Substitutions in an antibody Fv against an HTH-like domain

The target was an HTH-like domain-containing protein from Rhodobacterales.

Target sequence (residues cited without a prefix): MLASELAEILTERCAAAEKREKVVAIHPAGIEFANELVGQPINEIAEIGTGHASYGTEIRKGIRLARFVALRG

Starting Fv (heavy chain H: and light chain L:, each numbered sequentially): VH: EVHLVESGGGLVQPGRSLRLSCAASGFDFDARKMHWVRQAPGKGLEWVSDIFPSTGRTGYADSVKGRFTVSRDNAKNSLYLQMNSLRGEDTAIYYCAKGPKPKRGPPSLIMDVWGQGTTVTVSS VL: DIQMTQSPILLSASVGDRVTITCRASQSIRRFLNWYQQRTNGSPRLLIYAASNLQSGVPSRFSGSGSGTDFTLTINSLQPDDEADYYCQQYVQLSSYTFGAGTRLEIK

The predicted pose of the binder on its target:
């Protein structure tokens, strides 16, 4: 998966979420795309996609969870 | 109202150094990704370098890696390119360009506004 | 690096014509492609981003299409001010951007 594509996904989720639910909207992307995010510059992707490089922390938390959980369909 | 003004170009001998500046106004400089792009006489565009606003991560084209260093001073709304070990093939017009405001909708790693350019000539 | 091949290198057309310029990537770049215009002695100007999105202030006679490896810039009803060089540029990965070699559009 491409860095620009990952950034677009984050933009769409951030845009759809209410202010207090931005982290909840972003966190699952780390679970969903854990394999695609390997070796990617996560903070820069988050900055481009959301304006907030610090959301990279929430994405990495999702990556760590990915081996234990799966998202409901 | 958005302006990017490059300066610092000139005639230099091979092996020497030159520092380019780009003065920015009319936008929130410290929130925007910035780029250097060059164009050799009669040739096309070549991306040279970028620098991210928050993380400070820098990137370089292979042709300049190890010789050029991009930096920014957010307090002065200025972007810089330190060019060392200059070669004839570095002769070009050098443009600075800005990235767009991060926003809702498709994000873009685009160069939406460009300066007028500053000319660097590397010749004996 | 991803190679970007533009064609034709030189295009000559008349006012009112519909012209197309093509750009091919050496591997899939999805829709992450920009088109720029550069008039003689001018700076580049962004026309199209993300393959098909018209930049603000650009006339609607410009349009872009394509995805994957094959992309097209179309100018409908060519105007004299459209005489310029046109460049595609991929941006699929961070800090790894490549431009096509350019297409010169001349007005007869």
């Amino acid at each position: 998966m491409l860095a620009s594509e990952l950034a677009e996904i984050l933009t769409e989720r951030c845009a759809a979420a209410e202010k207090r639910e931005k982290v909840v909207a972003i966190h699952p992307a780390g679970i969903e795309f854990a394999n695609e995010l390997v070796g990617q510059p996560i903070n820069e992707i988050a900055e481009i996609g959301t304006g907030h490089a610090s959301y990279g922390t929430e994405i990495r938390k999702g990556i760590r969870l990915a081996r234990f959980v799966a998202l409901r369909g | 109202e958005v302006h990017l003004v490059e300066s610092g170009g000139g005639l230099v001998q091979p092996g020497r150094s030159l520092r380019l500046s780009c003065a920015a106004s009319g936008f929130d400089f410290d929130a925007r990704k910035m780029h250097w792009v060059r164009q050799a006489p009669g040739k096309g565009l070549e991306w040279v370098s970028d620098i991210f606003p928050s993380t400070g991560r820098t990137g370089y084209a292979d042709s300049v890696k190890g010789r050029f260093t991009v930096s920014r001073d957010n307090a002065k709304n200025s972007l810089y390119l330190q060019m060392n070990s200059l070669r004839g093939e570095d002769t070009a017009i050098y443009y600075c360009a800005k990235g767009p405001k991060p926003k809702r909708g498709p994000p873009s790693l685009i160069m939406d506004v460009w300066g007028q350019g500053t000319t660097v000539t590397v010749s004996s | 690096d991803i190679q970007m091949t533009q064609s034709p290198i030189l295009l000559s057309a008349s006012v009112g014509d519909r012209v197309t310029i093509t750009c091919r990537a050496s591997q899939s770049i999805r829709r992450f492609l920009n088109w720029y215009q550069q008039r003689t002695n001018g700076s580049p100007r962004l026309l199209i981003y993300a393959a098909s999105n018209l930049q603000s202030g650009v006339p609607s006679r410009f349009s872009g299409s394509g995805s994957g490896t094959d992309f097209t810039l179309t100018i409908n009803s060519l105007q004299p001010d459209d005489e310029a060089d046109y460049y595609c540029q991929q941006y699929v990965q961070l800090s790894s951007y490549t431009f096509g070699a350019g297409t010169r559009l001349e007005i007869k």

However plausible, all structures and binding effects described here were predicted, not measured.

Trial 1, H:Phe52→Tyr + H:Pro53→Lys + H:Ser54→Ile + L:Tyr91→Leu, ranked far worse than the start. The original heavy-chain residues had met Glu44, Glu47 and Ile48 along one target helix, while L:Tyr91 had made a backbone hydrogen bond to Ser4. The variant could not be placed reliably, so the cause stayed unresolved.

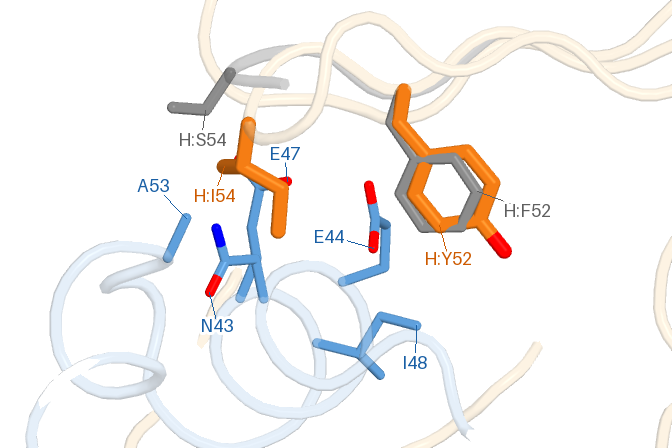
H:Phe52→Tyr and H:Ser54→Ile overlaid on the earlier pose, with old side chains gray, new ones orange, and target residues including Glu44, Glu47 and Ile48 blue. Here and below, any dashes link polar atoms that lie close in one sampled model; the discussion ignores those that don't recur across predictions.

Trial 2, H:Thr55→His + H:Pro106→Lys + L:Arg30→Lys + L:Tyr91→Asn, was predicted to destabilize the complex greatly. H:Thr55 had donated a hydrogen bond to Glu44, and L:Arg30 had formed a salt bridge with Glu5. Either might have suffered, but no dependable pose emerged to check.

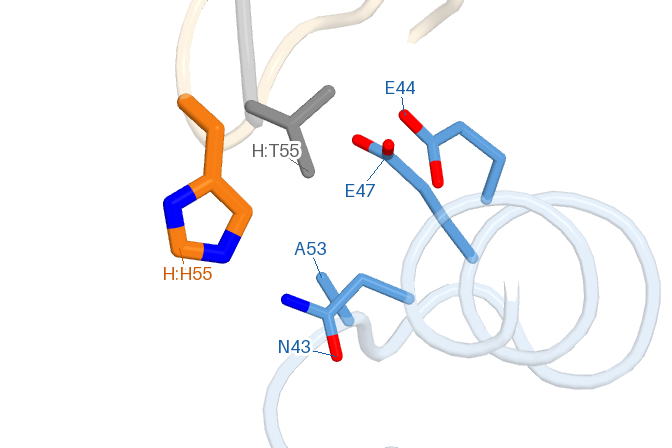
H:Thr55→His beside Asn43, Glu44 and Glu47.

In trial 3, L:Leu94→Phe left predicted affinity about unchanged. The ring kept leucine's contacts with Ala3, Pro41, Glu44 and Ile48 and also reached Ser4 and Ile45, while the heavy chain gained contacts with Ile48. However, L:Val92 lost its backbone hydrogen bond with Ser4, perhaps cancelling those gains. The starting design was retained.

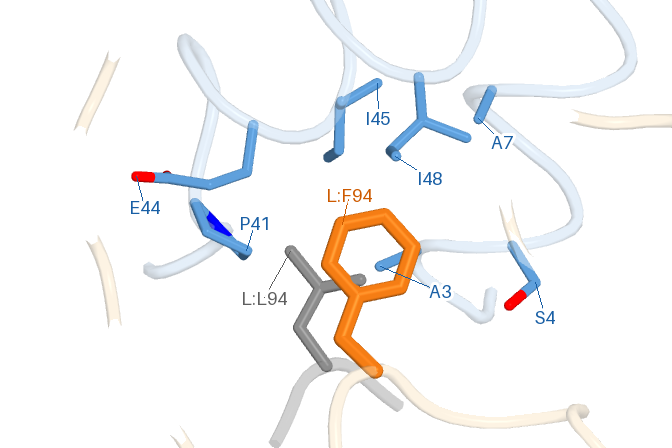
L:Leu94→Phe among Ala3, Pro41, Ile45 and Ile48.

Trial 4, H:Ser54→His + H:Arg104→Lys + L:Val92→Gly + L:Leu94→Ile, came out ahead in the prediction. L:Gly92 gave up valine's contact with Leu2 but hydrogen-bonded to the backbone of Ala3 as well as Ser4. Glycine's flexibility may suit this helix start, where backbone amides lack partners. L:Ile94 kept leucine's neighbours, H:His54 rested against Glu47 in place of a backbone hydrogen bond, H:Lys104 reached Thr50, and L:Arg30 added a salt bridge with Glu8. No single substitution could be credited, and all were carried forward.

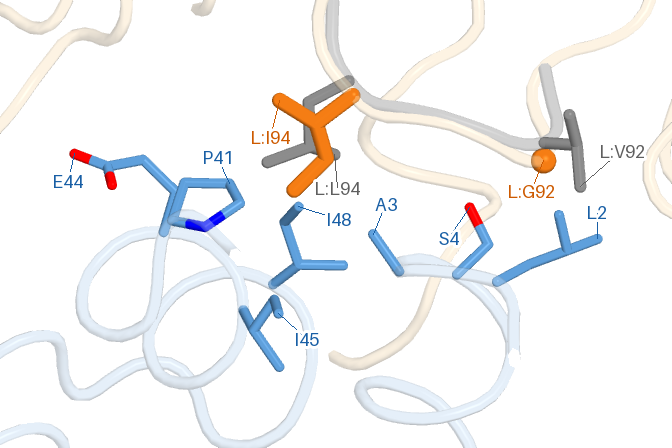
L:Leu94→Ile and L:Val92→Gly with Leu2, Ala3, Ser4 and Ile48.

For trial 5, H:Thr55→Ala, predicted affinity was much lower than for the best design so far. Alanine lacks the hydroxyl that had bonded to Glu44 and offers less surface against it. That loss was a likely cause, although the variant's placement was uncertain.

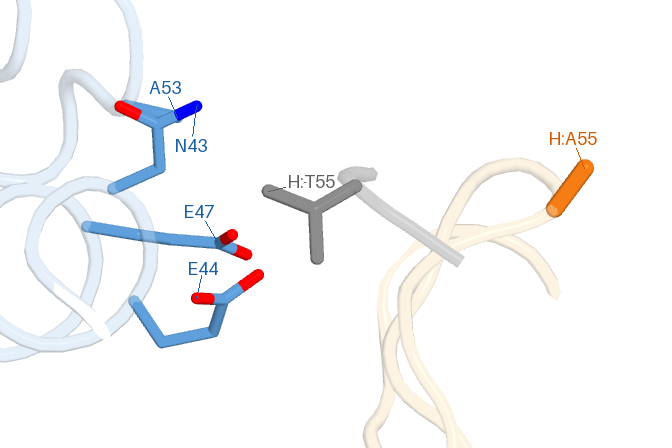
H:Thr55→Ala overlaid on the earlier pose near Asn43, Glu44 and Glu47.

Trial 6, H:Lys33→Ile + H:Pro106→Gly + L:Ser28→Arg, had a positive predicted effect. H:Ile33 only grazed Ile48, L:Arg28 only grazed Leu2, and H:Gly106 lost proline's contacts with Ser4 and Glu8. The benefit may have been indirect, since H:His54 gained a backbone hydrogen bond to Glu47, H:Ser108 met Ile48 and L:Ile94 reached Ile45. This became the best design so far.

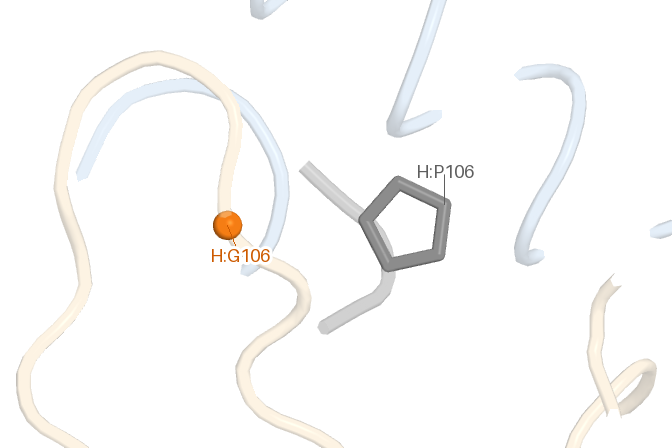
H:Pro106→Gly with the old binder overlaid on the new pose and no target residue near enough to draw.

Trial 7, H:Pro107→Tyr, was predicted to stabilize the complex and was kept. Neither residue touched the target consistently. Nearby, H:Lys104 gained contact with Thr11 and H:Gly105 formed a backbone hydrogen bond to it, while H:Ser108 eased away from Ile48 and L:Phe32 from Glu8. Replacing the rigid proline possibly let the CDR-H3 loop settle toward Thr11.

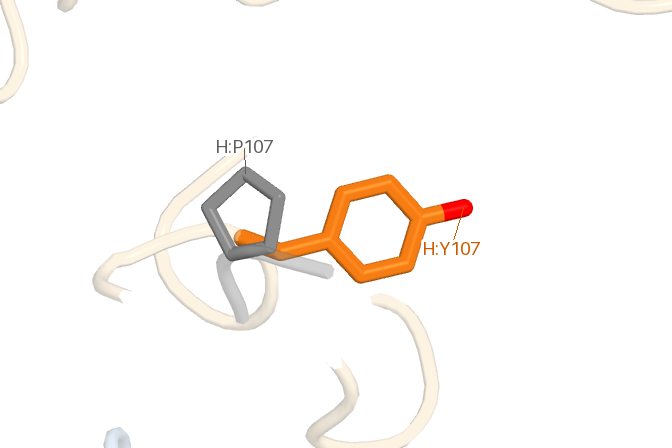
H:Pro107→Tyr, with no target residue close enough to show.

Trial 8, H:Lys104→Gly + H:Leu109→His + L:Arg30→Lys + L:Gly92→Asp, came out far behind in the prediction. The hold of CDR-H3 on Thr11 largely disappeared, L:Lys30 kept the salt bridge with Glu8 but not Glu5, and L:Asp92 bonded to Ser4 but no longer to Ala3. H:His109 added a hydrogen bond to Ser4 while setting a polar ring against Ile48. Together, the losses apparently outweighed the new bonds.

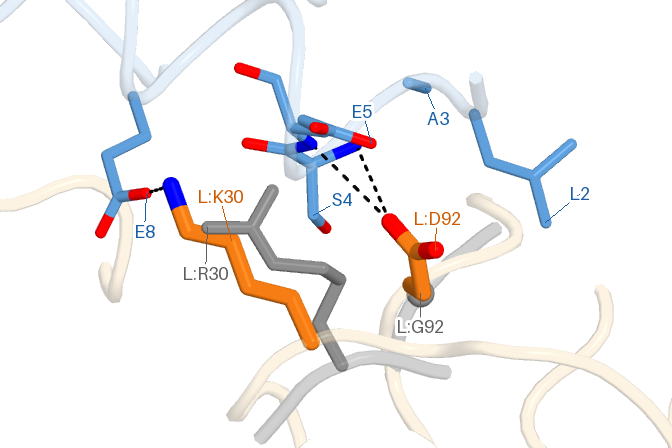
L:Gly92→Asp and L:Arg30→Lys with Ala3, Ser4, Glu5 and Glu8.

In trial 9, H:His54→Leu + H:Thr55→Ile + H:Ser108→Ala + L:Arg31→Ser, the predicted effect was strongly negative. H:Ile55 still lay against Glu44 but had no hydroxyl to offer, and short, neutral L:Ser31 lost the salt bridge with Glu8. CDR-H3 also shed contacts with Gly51 and Thr11. Gains such as a salt bridge between H:Arg57 and Glu44 seemed insufficient to compensate.

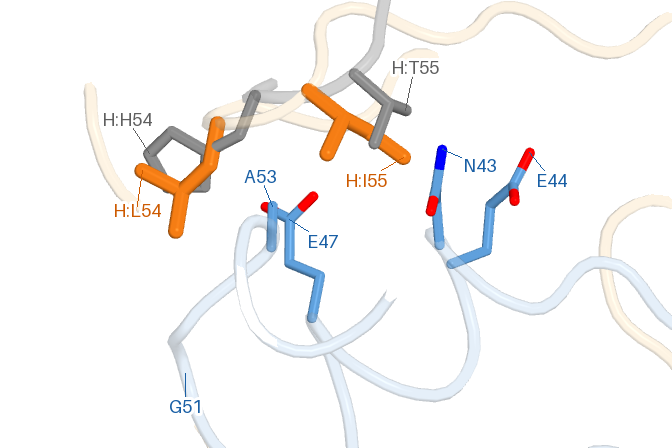
H:Thr55→Ile and H:His54→Leu beside Asn43, Glu44, Glu47 and Ala53.

Trial 10, L:Ile94→Tyr, ranked far worse. Tyrosine hydrogen-bonded to the Ala3 backbone but lost Pro41. CDR-H2 contacts shifted too: H:Phe52 left Glu44 and, with H:Thr55, took over Glu47 from H:Pro53 and H:His54. Since phenylalanine had been tolerated in an earlier background, bulk alone was a doubtful explanation; the added hydroxyl may have fitted poorly in this largely nonpolar patch.

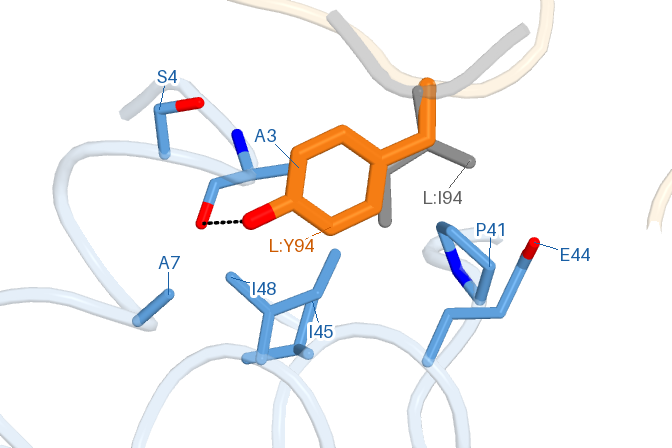
L:Ile94→Tyr among Ala3, Pro41, Glu44, Ile45 and Ile48.

With L:Ile29→Asn + L:Arg31→Lys + L:Ile94→Pro in trial 11, predicted affinity was far lower. The substitutions altered a salt-bridge partner of Glu8 and the side chain spanning Ala3, Pro41, Ile45 and Ile48. Without a trustworthy pose, the contacts could not explain the result.

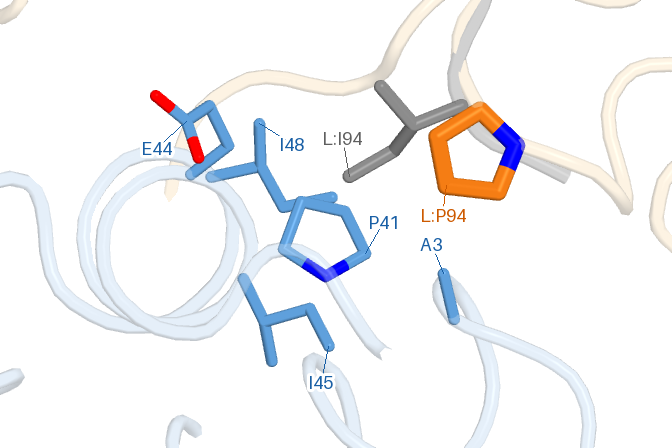
L:Ile94→Pro overlaid on the earlier pose near Ala3, Pro41 and Ile48.

Trial 12, H:Pro53→Leu + H:Pro102→Arg + L:Ile94→Pro, was predicted to destabilize the complex. H:Leu53 lost Glu47, H:Arg102 lost Gly51, and L:Pro94 retained only Ala3. Proline probably could not reach across the patch that isoleucine had covered, although the heavy-chain losses could also have contributed.

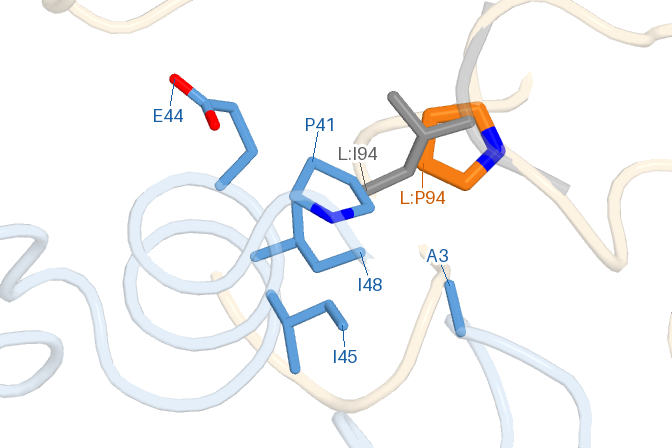
L:Ile94→Pro with Ala3, Pro41, Glu44, Ile45 and Ile48.

Trial 13, H:Gly106→Arg, came out behind in the prediction. Arginine merely brushed Glu8, Thr11 and Ile48 and formed no salt bridge. Meanwhile H:Pro102 lost Gly51, and H:Lys104 and H:Gly105 lost Thr11. This suggested that glycine permitted a loop shape that positioned its neighbours well.

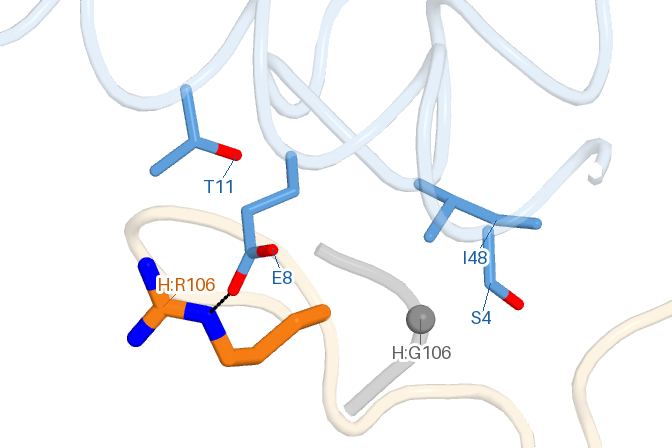
H:Gly106→Arg near Ser4, Glu8, Thr11 and Ile48.

In trial 14, H:His54→Ser + H:Thr55→Ser + H:Lys104→Arg + L:Ile94→Leu ranked worse. H:Ser54 hydrogen-bonded to Glu47 and H:Ser55 to Glu44, but both lost their predecessors' packing. H:Arg104 kept Thr11 without Glu8, and L:Leu94 held only Ala3 and Pro41. Hydrogen bonds apparently could not replace a close fit along the helix, though no substitution was tested alone.

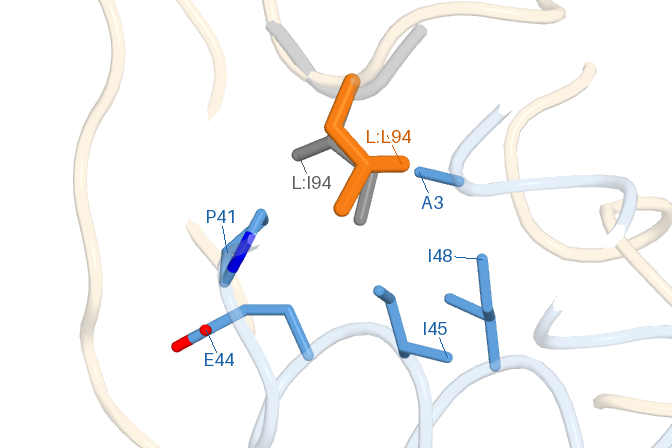
L:Ile94→Leu among Ala3, Pro41, Ile45 and Ile48.

Trial 15, H:Gly106→Tyr + L:Phe32→Tyr + L:Tyr91→Phe + L:Gly92→Asp, had a large negative predicted effect. The replaced light-chain residues had cradled the target from Leu2 to Glu5. Losing both glycines may have constrained the loops, in line with trials 8 and 13, but the modelled arrangement was too uncertain to tell.

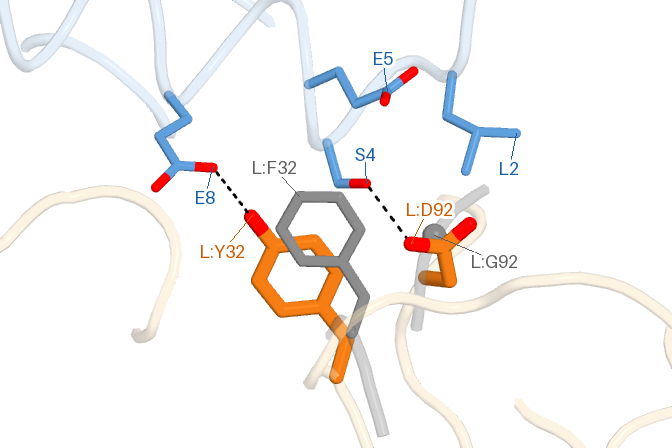
L:Phe32→Tyr and L:Gly92→Asp with Leu2, Ser4, Glu5 and Glu8.

For trial 16, H:Phe52→Gln + H:Arg57→Gln + H:Lys103→Phe + H:Gly105→Arg, predicted affinity was much lower. H:Gln52 traded Ile48 for Glu47, H:Gln57 lost Pro41, and H:Arg105 lost the backbone hydrogen bond to Thr11. The unchanged H:Thr55 also let go of Asn43 and Glu44. New contacts from H:Phe103 to Gly49 and Thr50 presumably could not offset so broad a loosening.

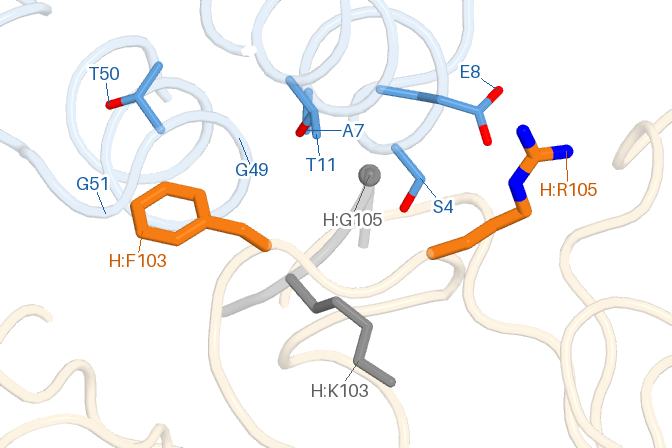
H:Lys103→Phe and H:Gly105→Arg near Glu8, Thr11, Gly49 and Thr50.

The best design overall came from trial 7 and ranked far better than the start, with a confidently predicted interface. It carried H:Lys33→Ile + H:Ser54→His + H:Arg104→Lys + H:Pro106→Gly + H:Pro107→Tyr + L:Ser28→Arg + L:Val92→Gly + L:Leu94→Ile.

Final sequence: VH: EVHLVESGGGLVQPGRSLRLSCAASGFDFDARIMHWVRQAPGKGLEWVSDIFPHTGRTGYADSVKGRFTVSRDNAKNSLYLQMNSLRGEDTAIYYCAKGPKPKKGGYSLIMDVWGQGTTVTVSS VL: DIQMTQSPILLSASVGDRVTITCRASQRIRRFLNWYQQRTNGSPRLLIYAASNLQSGVPSRFSGSGSGTDFTLTINSLQPDDEADYYCQQYGQISSYTFGAGTRLEIK

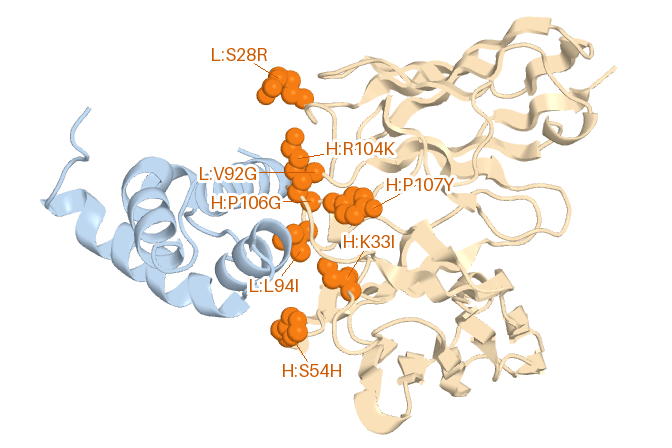
The whole final complex, with the target pale blue, the binder pale orange, and side chains that differ from the start as orange spheres.

The predictions favored a binder that gripped both the target's first helix and the helix around Glu44. Between them, they favored a branched nonpolar side chain, L:Ile94, covering Ala3, Pro41, Ile45 and Ile48. On the first helix, the preferred design used backbone hydrogen bonds from L:Tyr91 and L:Gly92, an aromatic ring at L:Phe32, and positive charges at L:Arg30 and L:Arg31 facing the acidic Glu5 and Glu8. On the other helix, H:Thr55 supplied both a hydroxyl and packing for Glu44, supported by H:Arg57, while the rings of H:Pro53 and H:His54 met Glu47 and nonpolar H:Phe52 and H:Leu109 covered Ile48. In CDR-H3, the predictions favored H:Gly106 and H:Tyr107, probably for helping H:Lys104 and H:Gly105 reach Thr11.

The substitutions most clearly disfavored, each tested alone, were H:Thr55→Ala, L:Ile94→Tyr and H:Gly106→Arg. The predictions also argued against L:Pro94, L:Asp92 and replacing L:Arg30 or L:Arg31, though that evidence came only from combined substitutions.